The binder, a nanobody, covers a patch of the target built from the start of a helix, the edges of two strands and the loops beside them. Greasy side chains sit there among charged ones of both signs. The target is a VOC domain-containing protein from Alphaproteobacteria, and the sequence shown may be only one domain of it. Structures and binding effects alike were computed, not measured, and any of them could be mistaken.

Target: MIGYVMVGTNDIKQSLKLYDKILPFAGMKKIESTSDYVGYASIFSDDEKITFYITKPYNGKNATFGNGSMIAFLCQDKQSVDNFHRIGLENGAKDEGAPGFRPGYEDYFSYLRDFDGNKICAYYELSK

Starting nanobody: QVQLVESGGGSVQAGGSLRLSCAASGSISDFEVVAWFRQAPGKGREGVAVIYYGALTYDAVKGRFTISQDNAKNTLYLQMNSLKPEDTAMYYCAAVKEVDLYSLFVKPGAYDYWGQGTQVTVSS

Here is the predicted structure of the unmutated complex.
Amino acid sequence: MIGYVMVGTNDIKQSLKLYDKILPFAGMKKIESTSDYVGYASIFSDDEKITFYITKPYNGKNATFGNGSMIAFLCQDKQSVDNFHRIGLENGAKDEGAPGFRPGYEDYFSYLRDFDGNKICAYYELSK
Amino acid sequence: QVQLVESGGGSVQAGGSLRLSCAASGSISDFEVVAWFRQAPGKGREGVAVIYYGALTYDAVKGRFTISQDNAKNTLYLQMNSLKPEDTAMYYCAAVKEVDLYSLFVKPGAYDYWGQGTQVTVSS
């Protein structure tokens, strides 16, 4: 079980403007905000447990995105995946794969890169 | 001052459908969050569905219930399909104009405006 995930940023104010707009479509809400990090939790949670962080790197060096790393956010329907992607593009994310099905998979995916190059996915599980 | 009034409750057999409405006396689009809660006998109020940017449903009713709103009619809806006896409860609409940073939407205390409720009874 993963407790939480962190992604690094070089500009927390810029990064949170993006994530504040897209994470609600994945059922997440900002619940903690400091000059050094921002934390997001499930809107269905009753315990304030943060599972996703945006942070300045602890070692004080520039944030990097790590080639091959990706964070996937689960959505409840295809419309939420579409909105996550569209609103992400409108708020400065880069397109990394338009919403759609992929050969060999039943699930519905979209992909973005944030301002720091972190790859993020929104997806909906049709088989679930 | 905005008032919320639920309607559309009633009795239905298991497997049936109902559509609840929540009429707002003011502009429903002014609310950052709108939601449906329910309260079964002897239990607390529990979240059913919420609109926060997108429409979201809680696990207990996922795939069976759909929340929506019609801003032109100032009305929030809950479409309830494949009803089960455990869905028997008083159903409430709730809203808040601005979300606090630390608010949890599962908690009734996050909401400033409440309707009086409409009863849904599902028989076997």

Residues are numbered sequentially along each chain as shown, not by an antibody scheme. On the target, P24, F25 and G27 lie at one side of the patch, and the strand K29 to S33 runs through it. I43 and F44 offer greasy surface, D46 and E48 bring negative charge, and Q76 and D77 sit on a separate loop.

The starting nanobody used two loops. In CDR2, Y52 and Y53 lay against P24, L56 reached G27, I43, F44 and Q76, and Y58 covered F44. In CDR3, D100, L101 and S103 hydrogen-bonded through their backbones to K29, while L104, F105 and V106 spread over I43, F44, D46 and their neighbors. Each candidate below changed the running best, which was replaced only when a candidate was predicted to do better.

## Candidate 1: Y102E and F105L

The substitutions were Y102E and F105L, both in CDR3. Together they were expected to give a stronger binder, and the pair became the running best. Y102 had rested on the target's I31; E102 made only slight contact with K29 and I31. F105 had covered K29 and I43, and the smaller L105 still covered both. An acid near the positively charged K29 may suit this spot, but the pair was not separated, so neither substitution can claim the gain.

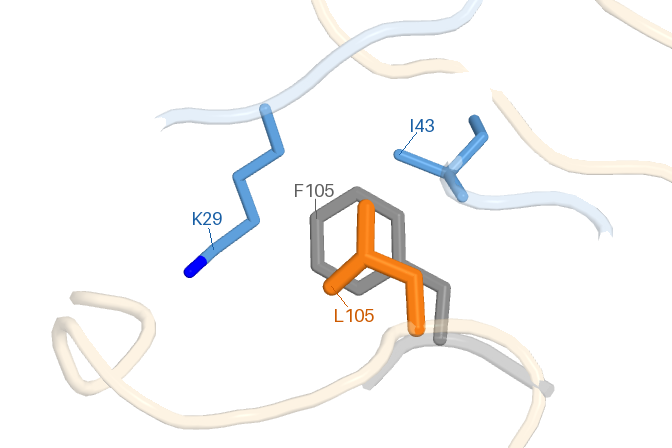
The F105L substitution, with the old side chain in gray, the new one in orange, and target residues K29 and I43 in blue. Only one of the repeated predictions is pictured each time, with dashes for its possible hydrogen bonds; the text counts only contacts that most of the models share.

## Candidate 2: V106A

V106A trimmed a CDR3 side chain. It was computed to be favorable and was carried forward. In the running best, V106 had leaned on the target's D46. A106 touched both F44 and D46, and its backbone formed a hydrogen bond with the backbone of I43. The smaller side chain probably let the two chains come close enough for that bond.

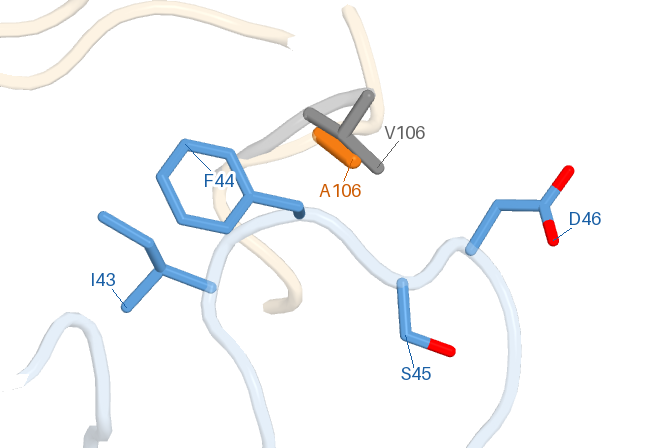
The V106A substitution beside target residues I43, F44, S45 and D46.

## Candidate 3: L56V and L101I

This candidate paired L56V in CDR2 with L101I in CDR3. It was strongly disfavored by the calculation, so the running best stayed. L56 had filled a space among the target's G27, I43, F44 and Q76. L101 had held K29 through a backbone hydrogen bond and covered K30, I31 and S33. The model found no reliable placement for the variant, so there were no new contacts to compare. Both replacements stayed greasy, and the contacts alone do not say which one did the harm.

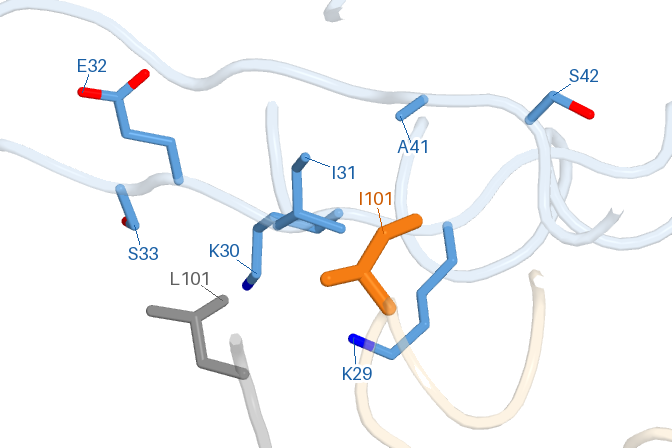
The L101I substitution, laid onto the earlier design's pose, with target residues K29, K30, I31, E32, S33, A41 and S42.

## Candidate 4: L101G and L105V

L101G and L105V both cut back greasy CDR3 side chains. The pair was predicted to bind much more weakly and was dropped. L101 had covered the target's K30, I31 and S33 while its backbone bonded to K29; L105 had covered K29 and I43. No dependable pose emerged for the variant. Glycine has no side chain to cover I31, which may explain part of the loss, though the share due to L105V is unknown.

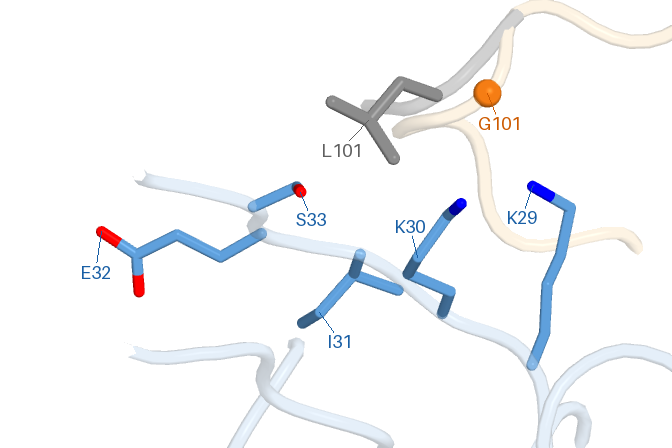
The L101G substitution near target residues K29, K30, I31, E32 and S33.

## Candidate 5: Y52F and S103T

Y52F removed a hydroxyl in CDR2, and S103T added a methyl group in CDR3. The combination was expected to be a weaker binder, and the running best was kept. F52 still lay against the target's P24 and K29, as Y52 had, and T103 kept the backbone hydrogen bond to K29. The listed contacts were therefore unchanged and do not explain the result. Loss of the polar hydroxyl of Y52 is one possible cause, but S103T came with it.

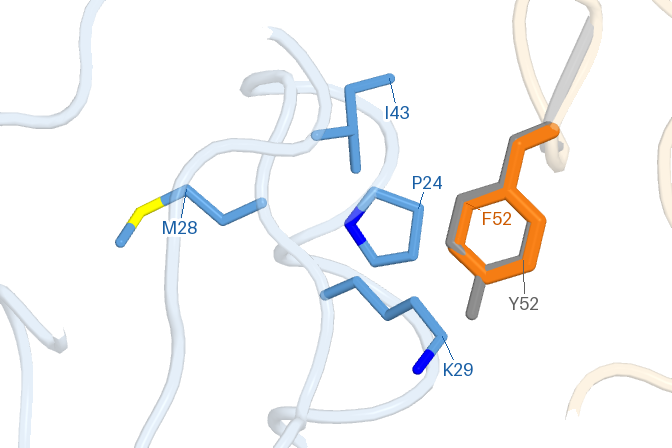
The Y52F substitution with target residues P24, M28, K29 and I43.

## Candidate 6: T57N and A106F

T57N altered a polar CDR2 residue, while A106F put a large aromatic ring where the small A106 had been. The pair was computed to be strongly unfavorable and was not carried forward. T57 had made a backbone hydrogen bond to the target's Q76. A106 had shared a backbone bond with I43 and touched F44 and D46. The variant's position on the target could not be predicted with confidence. The bulk of F106 may have been hard to fit so close to I43, but T57N was not tried alone.

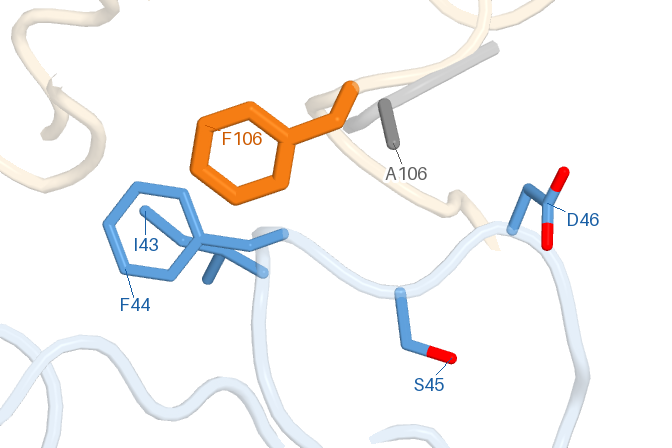
The A106F substitution, laid onto the earlier design's pose, near target residues I43, F44, S45 and D46.

## Candidate 7: L101I

L101I, seen earlier beside L56V, was here the only substitution. The calculation neither favored nor disfavored it to any clear degree, and the running best was left as it was. I101 kept the backbone hydrogen bond to the target's K29 and the contacts with K30, I31 and S33, adding one with E32. Leucine and isoleucine are alike in size and greasiness, which fits the even result. It also suggests that the earlier failure came from L56V, or from the two together.

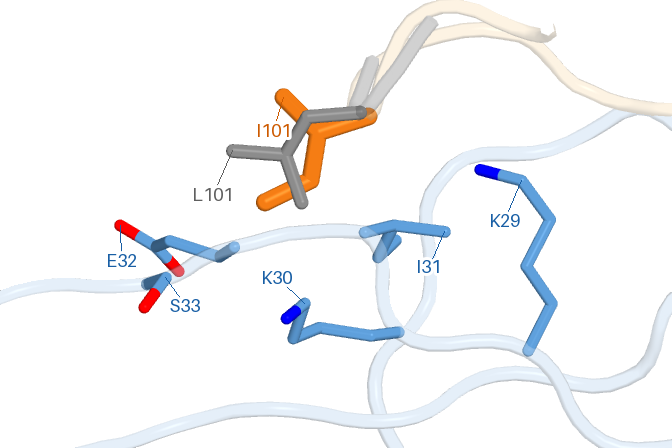
The L101I substitution along target residues K29, K30, I31, E32 and S33.

## Candidate 8: Y52W and L56I

Y52W and L56I changed two neighboring parts of CDR2. Together they were predicted to bind far more weakly, so the running best held. Y52 had rested on the target's P24 and K29, and L56 on G27, I43, F44 and Q76. The modelled complex gave no trustworthy position for either new side chain. Tryptophan is larger than tyrosine and lacks its hydroxyl, so it may be a poor stand-in, but the effect of L56I cannot be split off.

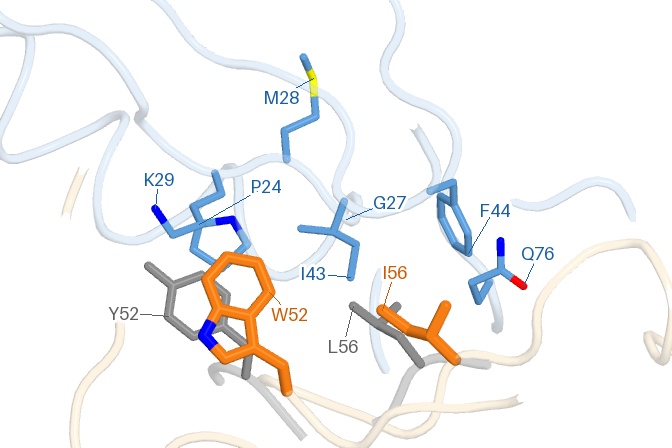
The Y52W and L56I substitutions with target residues P24, G27, M28, K29, I43, F44 and Q76.

## Candidate 9: G54Y and L104W

G54Y gave CDR2 a new aromatic side chain, and L104W enlarged one in CDR3. The pair was favored by the calculation and became the running best. G54 had scarcely met the target's F25, whereas Y54 covered F25, D77 and S80 and hydrogen-bonded to D77. L104 had touched I31, D46 and D47; W104 spread over I31, A41, E48, K49 and I50. Nearby, V50 and Y52 gained contact with I43, and K107 with E48. The larger aromatic surface probably helped, though the two substitutions were not separated.

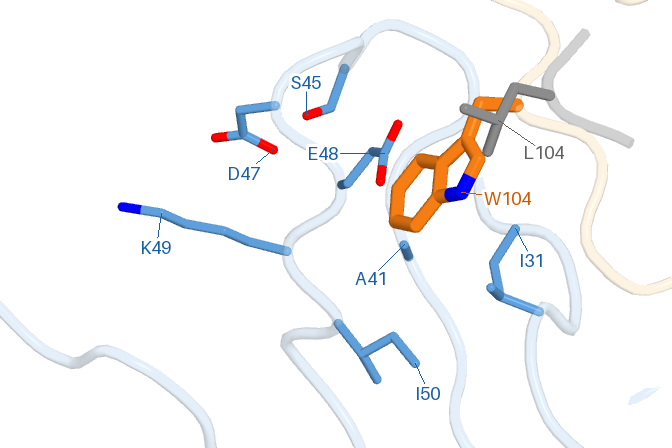
The L104W substitution among target residues I31, A41, S45, D47, E48, K49 and I50.

## Candidate 10: T57V and W104L

T57V swapped a polar CDR2 side chain for a greasy one, and W104L returned position 104 to leucine. The candidate was expected to be a weaker binder and was set aside. V57 kept the backbone hydrogen bond to the target's Q76. L104 still met I31 and E48 and regained D46 and D47, but lost A41, K49 and I50. K107 also lost its salt bridge and packing with E48. The smaller greasy surface at 104 may account for some of the drop; T57V may have added to it.

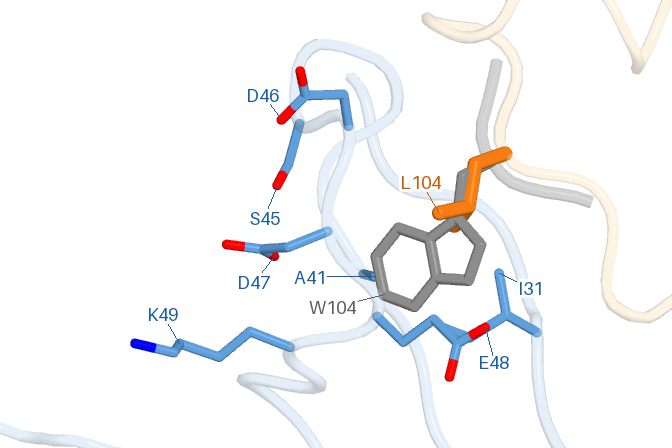
The W104L substitution near target residues I31, A41, S45, D46, D47, E48 and K49.

## Candidate 11: A106I

A106I was a single substitution in CDR3. It was strongly disfavored by the calculation, and A106 stayed. I106 still touched the target's F44, S45 and D46, but the backbone bond between position 106 and I43 was gone. V50 also lost its contact with I43, while Y58 gained a hydrogen bond to that residue's backbone. The branched, bulkier side chain probably crowded a place where alanine had allowed close backbone pairing.

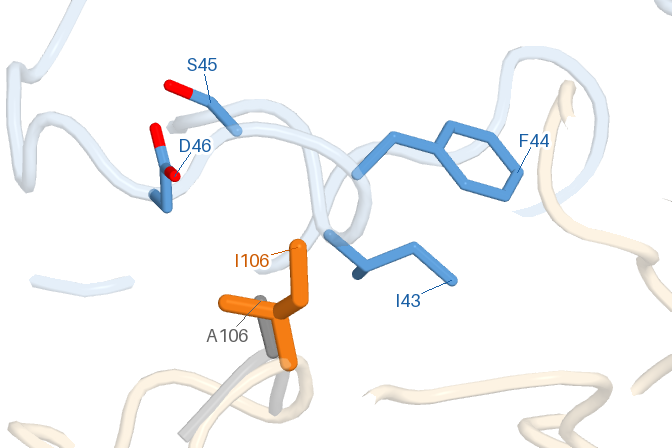
The A106I substitution beside target residues I43, F44, S45 and D46.

## Candidate 12: Y52V and Y53G

Y52V and Y53G removed two neighboring aromatic rings from CDR2. The pair was computed to be highly unfavorable, and the running best remained. Y52 had covered the target's P24, K29 and I43, and Y53 had also rested on P24. The variant had no pose firm enough to read contacts from. Losing both rings would leave less surface to cover P24, a likely part of the problem, but the share of each is unknown.

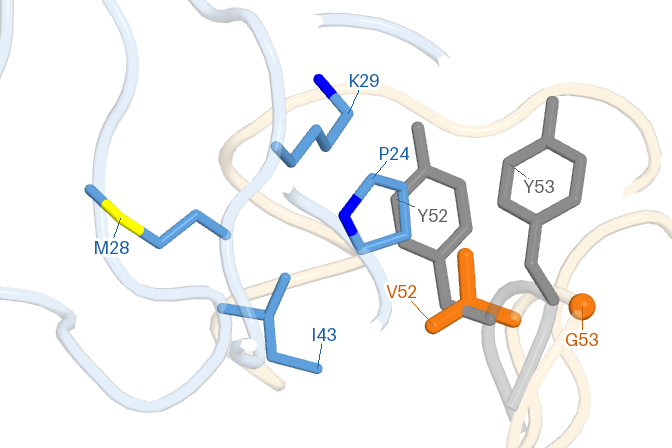
The Y52V and Y53G substitutions, laid onto the earlier design's pose, with target residues P24, M28, K29 and I43.

## Candidate 13: Y52S and Y58L

Y52S left a small polar side chain in CDR2, and Y58L replaced a second tyrosine with leucine. Together they were predicted to bind much more weakly and were not kept. Y52 had lain on the target's P24, K29 and I43, and Y58 on F44. Again the model could not place the variant reliably. Serine is too small to cover what tyrosine covered, which may matter here, but Y58L clouds the reading.

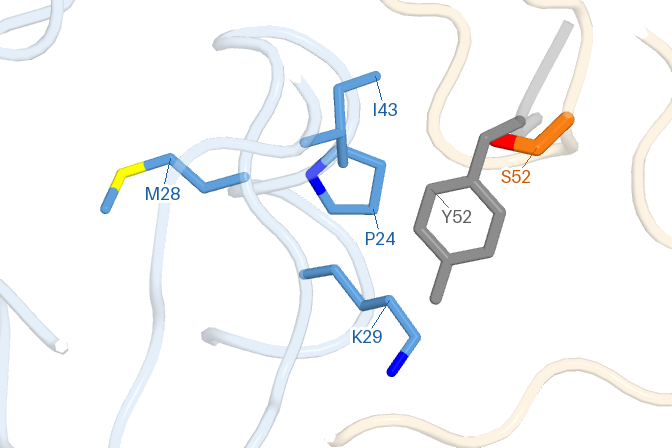
The Y52S substitution, laid onto the earlier design's pose, with target residues P24, M28, K29 and I43.

## Candidate 14: Y52K

Y52K stood alone, trading the aromatic ring for a long, positively charged chain. It was expected to be a far weaker binder, and Y52 was retained. The tyrosine had covered the target's P24, K29 and I43; with lysine, no settled pose was found. Placing a positive charge near K29, itself positive, is a plausible reason. With no partner substitution, this loss belongs to position 52.

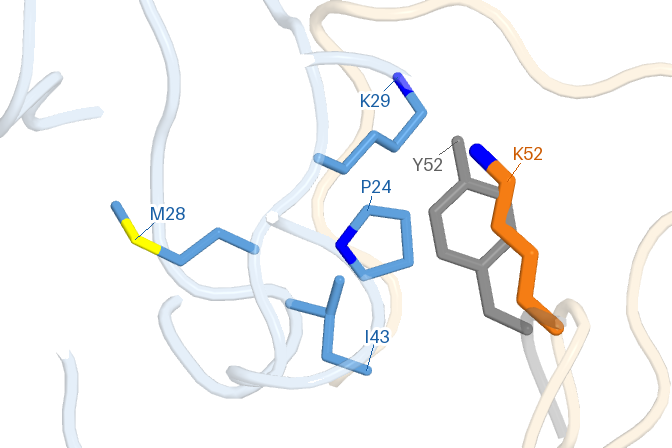
The Y52K substitution, laid onto the earlier design's pose, near target residues P24, M28, K29 and I43.

## Candidate 15: A55P and L101I

A55P placed a proline in CDR2, and L101I returned, this time on a changed background. The pair was predicted to bind more tightly and became the running best. A55 had only grazed the target's Q76, and P55 had no steady contact of its own. I101 kept its backbone bond to K29 and its cover of K30 and I31, and added S33. Around P55, Y54 gained contact with Q79 and a hydrogen bond to the backbone of S80, and T57 gained one to Q76. Proline's stiffness may have steadied the loop, but this remains a guess, as A55P was never tried alone.

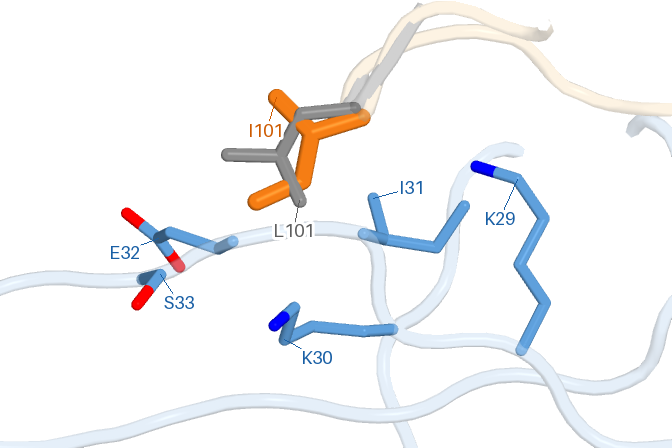
The L101I substitution with target residues K29, K30, I31, E32 and S33.

## Candidate 16: Y58V and S103Y

Y58V shrank an aromatic residue in CDR2, and S103Y enlarged a small one in CDR3. The pair was disfavored by the calculation, so the running best stood. V58 still touched the target's F44, and Y103 kept the backbone bond to K29. V50 gained contact with F44, and L56 with G27 and I43. Against that, T57 lost its side-chain hydrogen bond to Q76, and A106 its backbone bond with I43. Those lost polar links may outweigh the added greasy contact, whichever substitution caused them.

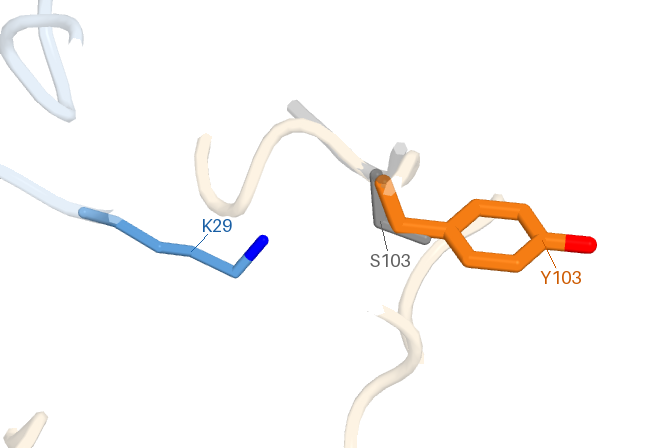
The S103Y substitution beside target residue K29.

## The resulting design

The overall best was the design from candidate 15, predicted to bind far more tightly than the starting nanobody. It carried G54Y, A55P, L101I, Y102E, L104W, F105L and V106A.

Final nanobody: QVQLVESGGGSVQAGGSLRLSCAASGSISDFEVVAWFRQAPGKGREGVAVIYYYPLTYDAVKGRFTISQDNAKNTLYLQMNSLKPEDTAMYYCAAVKEVDIESWLAKPGAYDYWGQGTQVTVSS

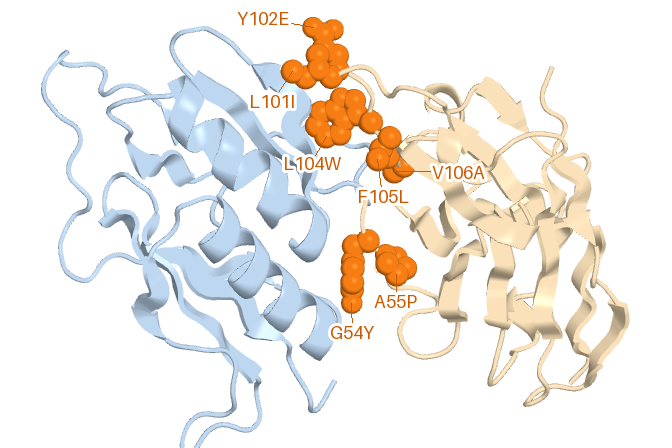
The whole final complex, with the target in pale blue, the binder in pale orange, and the side chains that differ from the start as orange spheres.

## What this target wants from a binder

The predictions favored a binder that grips the patch from both sides. In CDR2, position 52 called for tyrosine over P24, K29 and I43. Every replacement there did worse, and lysine did so alone. Tyrosine at 54 appeared to suit the area around F25, D77 and S80, where it could both cover surface and hydrogen-bond. L56 and Y58 are best left in place over F44, although their replacements always came with other changes. T57 is also worth keeping for its bonds to Q76, with the same doubt.

In CDR3, the backbones of residues 100, 101 and 103 held K29. Position 101 wanted a greasy side chain over I31, and leucine and isoleucine served about equally when compared directly. Tryptophan at 104 seemed to suit the broad surface from I31 and A41 to E48 and K49, while K107 paired with the negative charge of E48. Leucine was workable at 105.

Position 106 gave the clearest lesson on size: alanine was favored over valine and isoleucine, each in a direct comparison, and phenylalanine also failed in a pair. What to avoid, then, is bulk at 106, positive charge at 52, and the loss of greasy cover at 101. The benefits of E102 and P55 remain less certain, since each arrived with a partner.